Engineer: This site on a putative pre-16S rRNA nuclease from the Parcubacteria group mixes greasy side chains with serines and charged groups. A binder has to cover the former without stranding the latter away from water. Ours is a 71-residue helical minibinder.

Target: MKILGVDYGTKRIGLAITDADATMAFPHSVIKNDNKILENFSKVISDNDVKAIIIGESKNYKMEDNLIMEDIINLKKVLEKEFDLEVDLHPEVLTSAQAEFIQGKNDMIDASAASIILQSYLDSNKRDSNKKV

Starting binder: SLEEERRELIRQMREVFRELAALDREVIESGELTPDSKRRIKEAINRNLSLFARYAAVAAKLKAEEAAANQ

Predicted complex (target, then binder):
């Protein structure tokens, strides 16, 4: 089963996707955050047979945290309804450093951010099921 | 071989993911994003991007070999 990782941005959305065994996250693409967002998600979901979606939770330490989180929660609800998929939130890793590094650099950085989020989710589930003492 | 190179690239990418997770914990635990932490995060992200690019190239070569074998 393939899982889609999402790094939400107000202008651009970074996407990552797992291998078929859901063990490794790979950067996939970047889509525009515009009025065609559902069409863009539909193409990626269909082309890759996506079965679940993980959206990173924003940890912006400034005022923008509240505005972005409302958009993220709304996106979760829309994706659940439109595609009938399980959509969960996962704490975003390195958000402050990624934001500073990403400012206008390239699309692969946005996709890489999504892969970091998705891999963090995979590793926490794998670790729980394979505990070593 | 290309398959061995692919597996090695995946192993290195996993190692970078572990490094980024450790750096995130350092930042959360300290409550501070220091200049040293920023530099290490940027270097790890850049290395991961380089590994992804190399992986994509190896995957493309493997796909081309598969296509040639099907002729």
């Amino acid at each position: 089963m393939k899982i889609l990782g999402v790094d939400y941005g107000t202008k651009r959305i970074g996407l990552a996707i797992t291998d078929a065994d859901a063990t490794m996250a790979f950067p996939h693409s970047v889509i525009k955050n515009d009025n065609k967002i559902l069409e863009n998600f539909s193409k990626v979901i269909s082309d890759n047979d996506v079965k679940a979606i993980i959206i990173g939770e924003s940890k912006n330490y400034k005022m923008e945290d509240n505005l972005i989180m409302e958009d993220i929660i709304n996106l979760k609800k829309v994706l659940e309804k439109e595609f009938d998929l399980e959509v969960d939130l996962h704490p975003e890793v390195l958000t402050s450093a990624q934001a500073e590094f990403i400012q206008g650099k390239n699309d692969m950085i946005d996709a890489s951010a999504a892969s970091i989020i998705l891999q963090s989710y995979l590793d926490s589930n794998k670790r729980d099921s394979n505990k070593k003492v | 071989s290309l398959e061995e190179e692919r597996r090695e690239l995946i192993r290195q990418m996993r190692e970078v993911f572990r490094e980024l997770a450790a750096l995130d914990r350092e930042v959360i635990e300290s409550g501070e994003l220091t200049p040293d932490s920023k530099r290490r995060i940027k270097e790890a992200i850049n290395r991961n991007l380089s590994l992804f690019a190399r992986y994509a190239a190896v995957a493309a070569k493997l796909k081309a070999e598969e296509a040639a074998a099907n002729q």

Analyst: Every structure and binding effect here is computed, and none is measured. I mark target residues as such, and all others belong to the binder. Each mutant is built on and compared with the incumbent, the best design so far.

Engineer: With F17W+L20I+K42E+L49V swapped in, does the binder hold on any differently?

Analyst: Yes, its predicted hold weakens. On helix 1, F17 touches target M24, S115, I116 and Q119, and L20 meets target L94 and I116. On helix 2, K42 lies against target F101, and L49 against target M108 and S112. The mutant has no reliable placement, so no single change can be blamed.

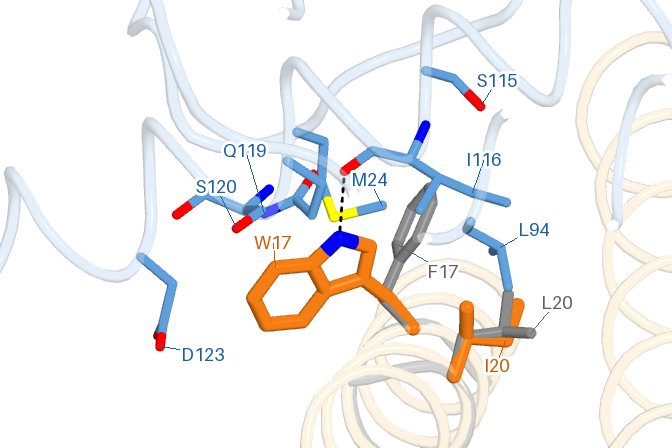
F17W+L20I near target M24, L94, I116 and Q119, with old side chains gray, new ones orange and target residues blue. These views use one predicted model apiece and draw its polar contacts as dashes; some don't hold up in repeat predictions, and the text doesn't count them.

Engineer: What does K42E+L49Y+F52I do to binding?

Analyst: It weakens predicted binding. F52 rests on target F26 and P27, which isoleucine may cover less well, while tyrosine at 49 may crowd target M108 and S112. Both ideas are inferences, since the new arrangement is uncertain.

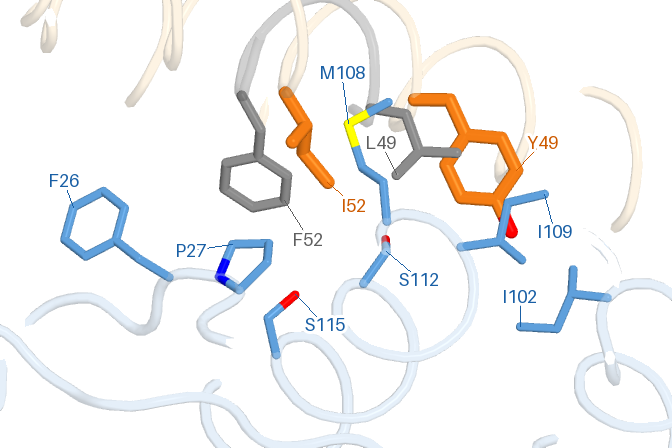
L49Y+F52I near target F26, P27, M108 and S112.

Engineer: Does M13F+F17N+R25Y do anything to binding at all?

Analyst: Yes, it is predicted to weaken it. M13 touches target M24 and F26, while R25 has no lasting partner. Small, polar asparagine plausibly forfeits the packing of the F17 ring, though no dependable structure confirms that.

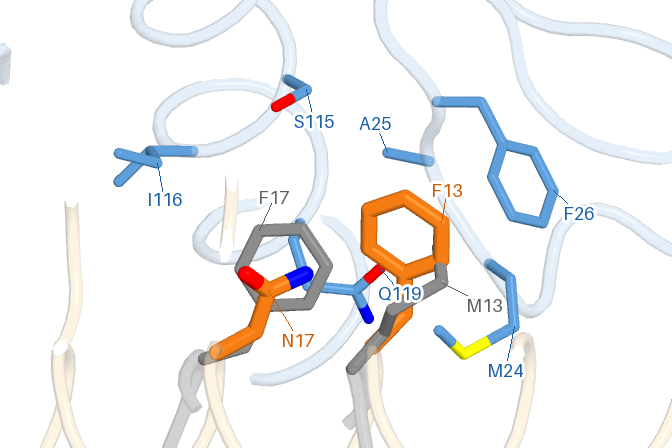
M13F+F17N near target M24, F26, I116 and Q119.

Engineer: What is the effect of F17Y+K38Q?

Analyst: Positive, as modelled, making this the incumbent. Y17 keeps the ring's contacts and adds hydrogen bonds to target S115 and the backbone of target A25. Q38 replaces a salt bridge to target E100 with a hydrogen bond, and I10 gains contact with target M24 and F26. A hydroxyl with polar partners could explain the gain, but neither change is tested alone.

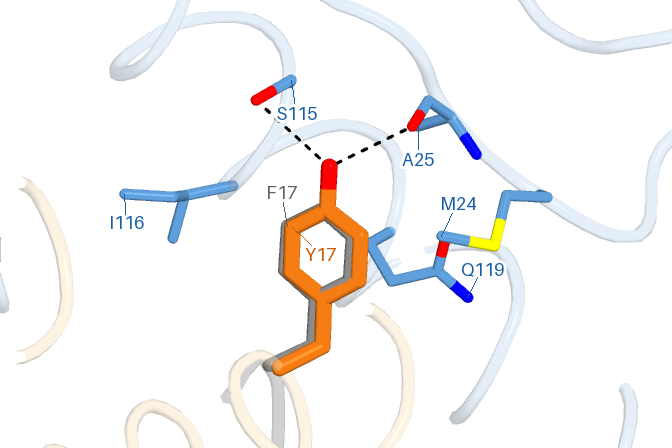
F17Y near target M24, A25, S115, I116 and Q119.

Engineer: After L20V, does binding go down?

Analyst: No, predicted binding goes up, and V20 is carried forward. Valine keeps target I116 but gives up target L94. D24 and the I45 backbone gain hydrogen bonds to the target V93 backbone and target S112, respectively. A shorter side chain may let the helices settle better, even though D24 nears the like-charged target E92 and R14 loses its bond to target T23.

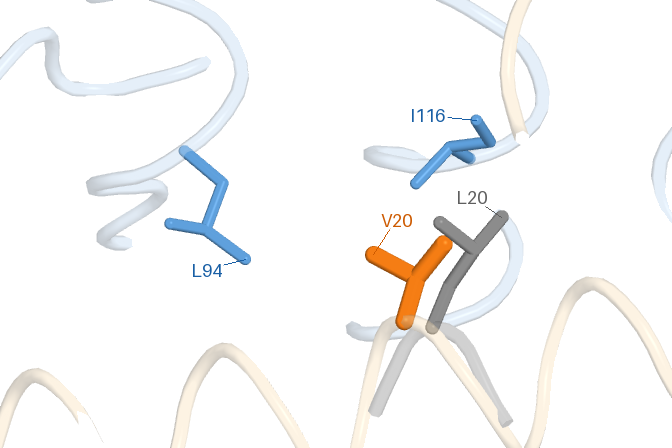
L20V near target L94 and I116.

Engineer: If we swap in A21K+D24E+K42E+I45L, does the grip change?

Analyst: Yes, the modelled grip improves, and all four changes join the incumbent. L45 spreads over target I109, S112, A113 and I116, where isoleucine covers only the last. K21 hydrogen-bonds to target S120, which alanine doesn't reach. E24 lies on target V93 and L94, shedding both the backbone bond and the close like charge. E42 leaves target F101 and only grazes the surface, so it may be a passenger.

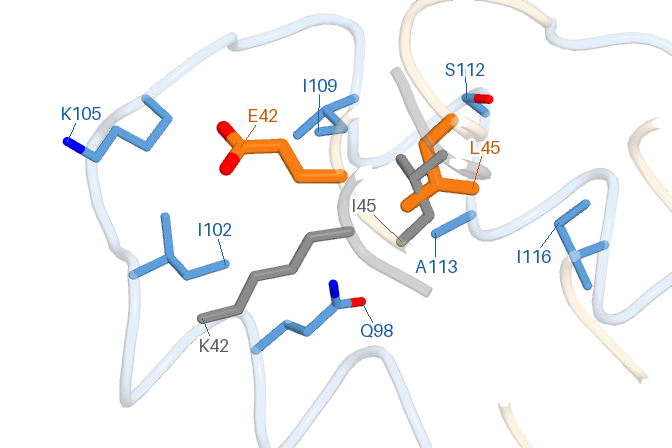
I45L+K42E near target I102, I109, S112, A113 and I116.

Engineer: What does E5Q do to binding?

Analyst: Nothing notable; predicted binding holds steady and the incumbent stays. Neither side chain at this helix 1 position keeps contact with the target. K21 loses its bond to target S120 at no evident cost.

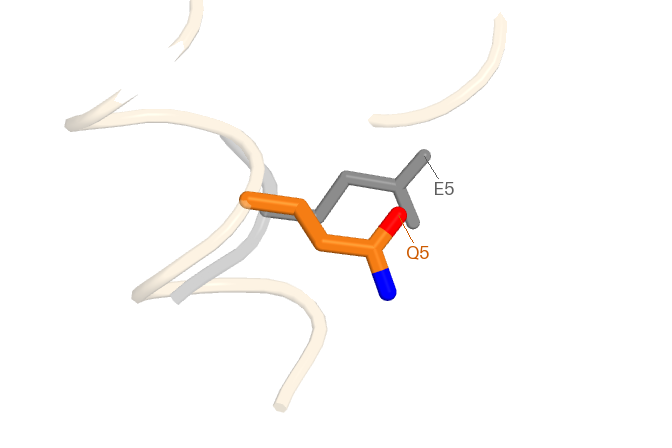
E5Q, with no target residue close enough to draw.

Engineer: Does E24K+Q38K do anything at all?

Analyst: Not really, it is computed to be neutral and isn't kept. K24 retains its packing and adds a salt bridge to target E92 and bonds to the backbone of target V93 and L94. Position 38 goes from glancing contact to bonding with the backbone of target A99 and E100. The cost of shedding water may cancel these polar gains.

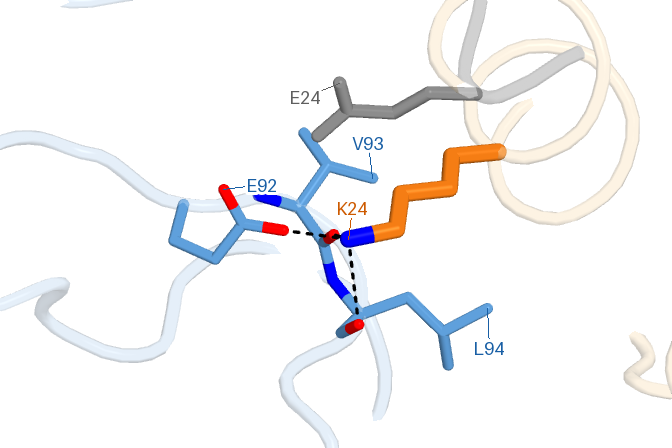
E24K near target E92, V93 and L94.

Engineer: How does Y17I+K21T+E24I+N46W affect binding?

Analyst: Negatively, by a large predicted margin. The changes remove side chains that hydrogen-bond to the target: Y17 to the target A25 backbone, K21 to target S120 and N46 to target N106. Losing the ring and adding beta-branched residues to helix 1 may both hurt, but no credible complex emerges to show it.

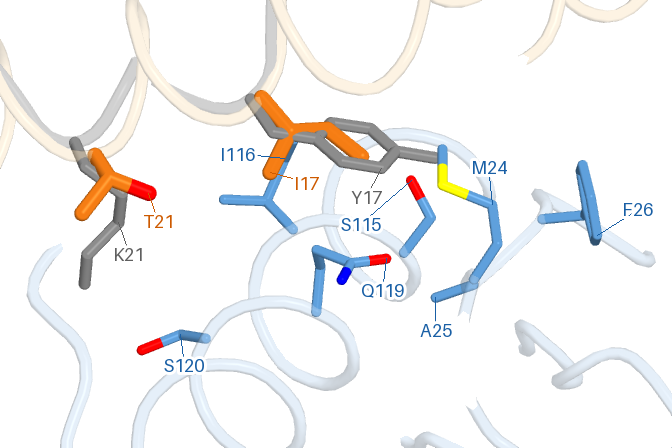
Y17I+K21T near target M24, A25, I116, Q119 and S120.

Engineer: Does binding drop after L45E+N46P+N48H?

Analyst: Yes, it is predicted to drop sharply. Glutamate puts a charge where L45 covers target I109, A113 and I116, proline tends to break a helix, and histidine displaces N48, which bonds to target S112 and S115. Any of these could be responsible, as the mutant can't be placed with confidence.

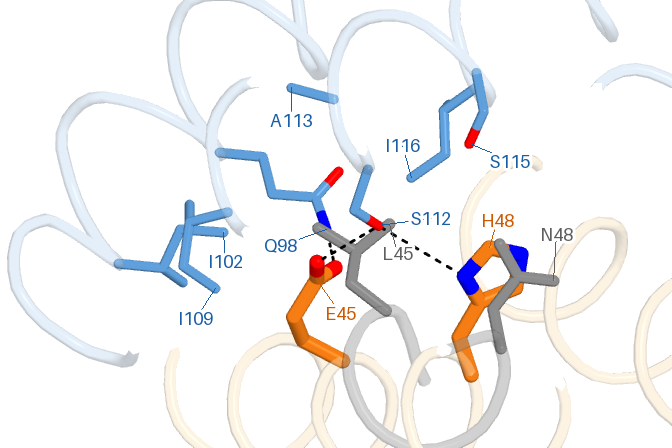
L45E+N48H near target I109, S112, S115 and I116.

Engineer: With R14K+Y17W+N46E+Y55W, does the binder hold on differently?

Analyst: Not really; the expected hold is about the same, so the incumbent stays. W17 trades target M24 and A25 for target S120 and D123, suggesting that another large ring can fit. K14 keeps target M24 but loses the backbone bond to target T23. E46 moves from target N106 to I109, and W55 still meets target F26.

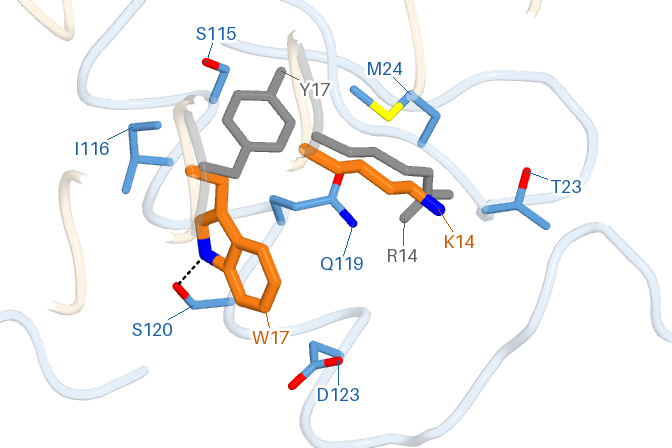
Y17W+R14K near target T23, M24, I116, S120 and D123.

Engineer: What does I28F+E42F do?

Analyst: Little to predicted binding, and neither change is kept. F28 adds target M63 to its contact with target V93, and F42 settles on target Q103 and I109 where glutamate only brushes past. The contacts don't explain why this extra packing brings no gain.

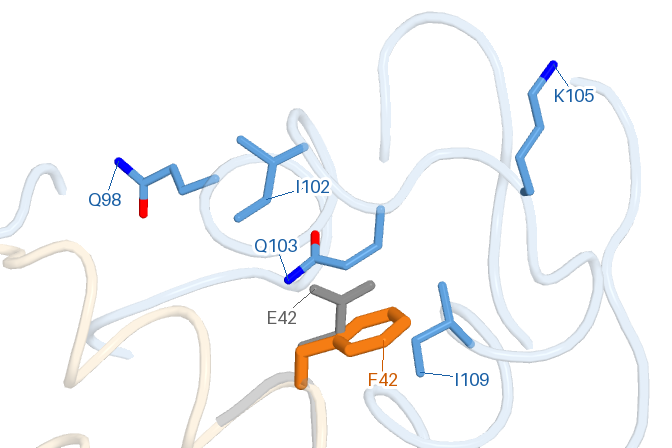
E42F near target I102, Q103, K105 and I109.

Engineer: Does M13R+E24D+I28L+N48L have any effect?

Analyst: Yes, it greatly weakens predicted binding, leaving no trustworthy pose. Arginine brings charge to where M13 touches the greasy target M24 and F26, and leucine cannot make N48's bonds to target S112 and S115. The other changes may disturb packing on target V93. Their shares can't be separated.

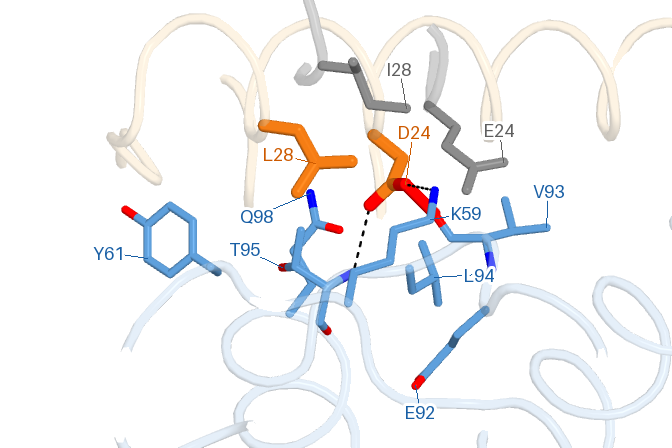
E24D+I28L near target E92, V93 and L94.

Engineer: What is the effect of G31S+E42I+F52V+Y55F?

Analyst: Negative, in the prediction. V52 keeps target P27 but loses target F26, a plausible cause, though not an isolated one. F55 still touches target F26, I42 gains target F101 and I102, and loop residue S31 loses glycine's faint contact with target Y61 and K62.

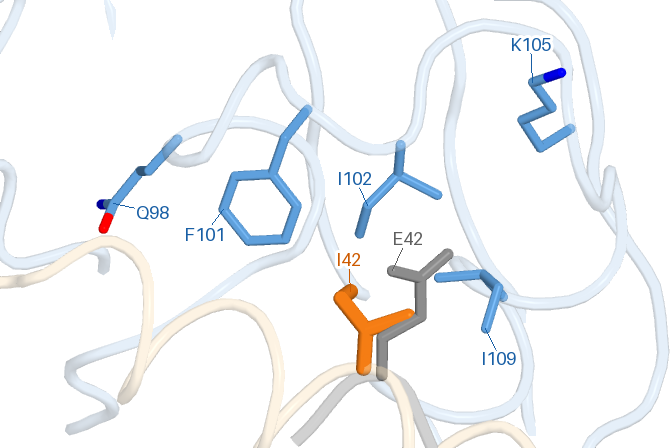
E42I near target F101, I102 and I109.

Engineer: After I10L+S37L+N46E, does binding fall?

Analyst: No, it is predicted to rise, and this becomes the incumbent. L10 keeps target F26 but loses target M24, position 37 still has no steady partner, and E46 exchanges a bond to target N106 for fleeting contact with target K105 and I109. These contacts don't account for the gain. All three new residues favor helices more than those they replace, which might help.

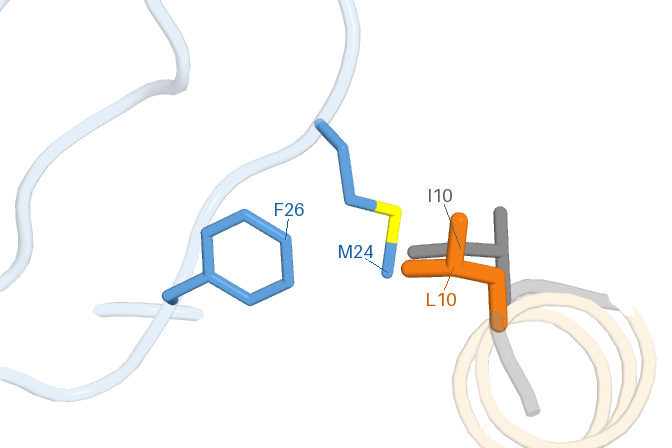
I10L near target M24 and F26.

Engineer: If we swap in L33M+Q38L+E42K+E46I, is the hold any different?

Analyst: Not really; the modelled hold is much the same, and the incumbent stays. M33 in the loop newly reaches target Y61, L38 adds target E100 alongside F101, K42 shifts from target I102 to I109, and position 46 remains marginal. These positions seem tolerant.

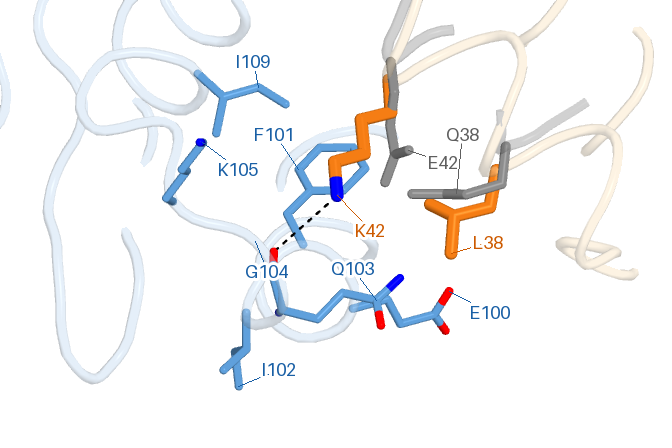
E42K+Q38L near target E100, F101, I102 and I109.

Engineer: Which design comes out best overall?

Analyst: The one carrying I10L+F17Y+L20V+A21K+D24E+S37L+K38Q+K42E+I45L+N46E. It is predicted to bind far better than the start, with a confidently modelled interface.

Final binder: SLEEERRELLRQMREVYREVKALEREVIESGELTPDLQRRIEEALERNLSLFARYAAVAAKLKAEEAAANQ

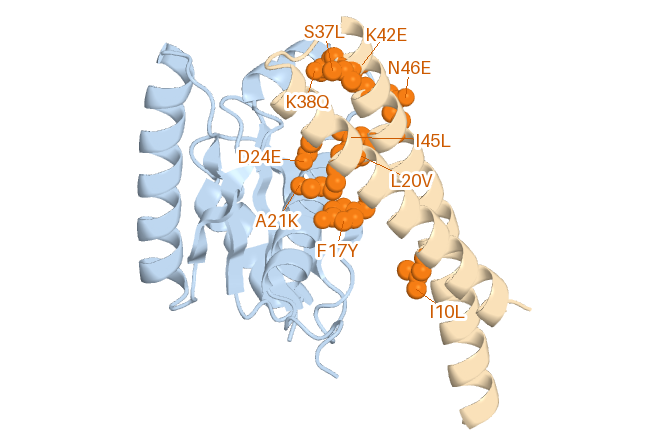
The whole final complex, with the target pale blue, the binder pale orange and side chains that differ from the start as orange spheres.

Engineer: So what does this target want from a binder?

Analyst: The predictions favor hydrophobic cover for the target helix bearing I109, A113 and I116, with leucine at 45 and 49 and a compact valine at 20. They favor a hydrogen-bonding aromatic at 17, whose partner can vary: in the final model, Y17 lies on target I116 and Q119 and bonds to target D123. Target F26 draws nonpolar contact from L10, M13, F52 and Y55, while E24, I28 and I41 cover target V93 and L94. The target's serines suit polar partners, N48 for target S112 and S115 and, less critically, K21 for target S120.

Extra contacts at 28, 33, 38 and 42 bring no clear predicted benefit. The cautions come from combined changes and so are tentative: avoid charge at 13 or 45, loss of the ring at 17 or 52, replacement of N48, and proline within helix 2.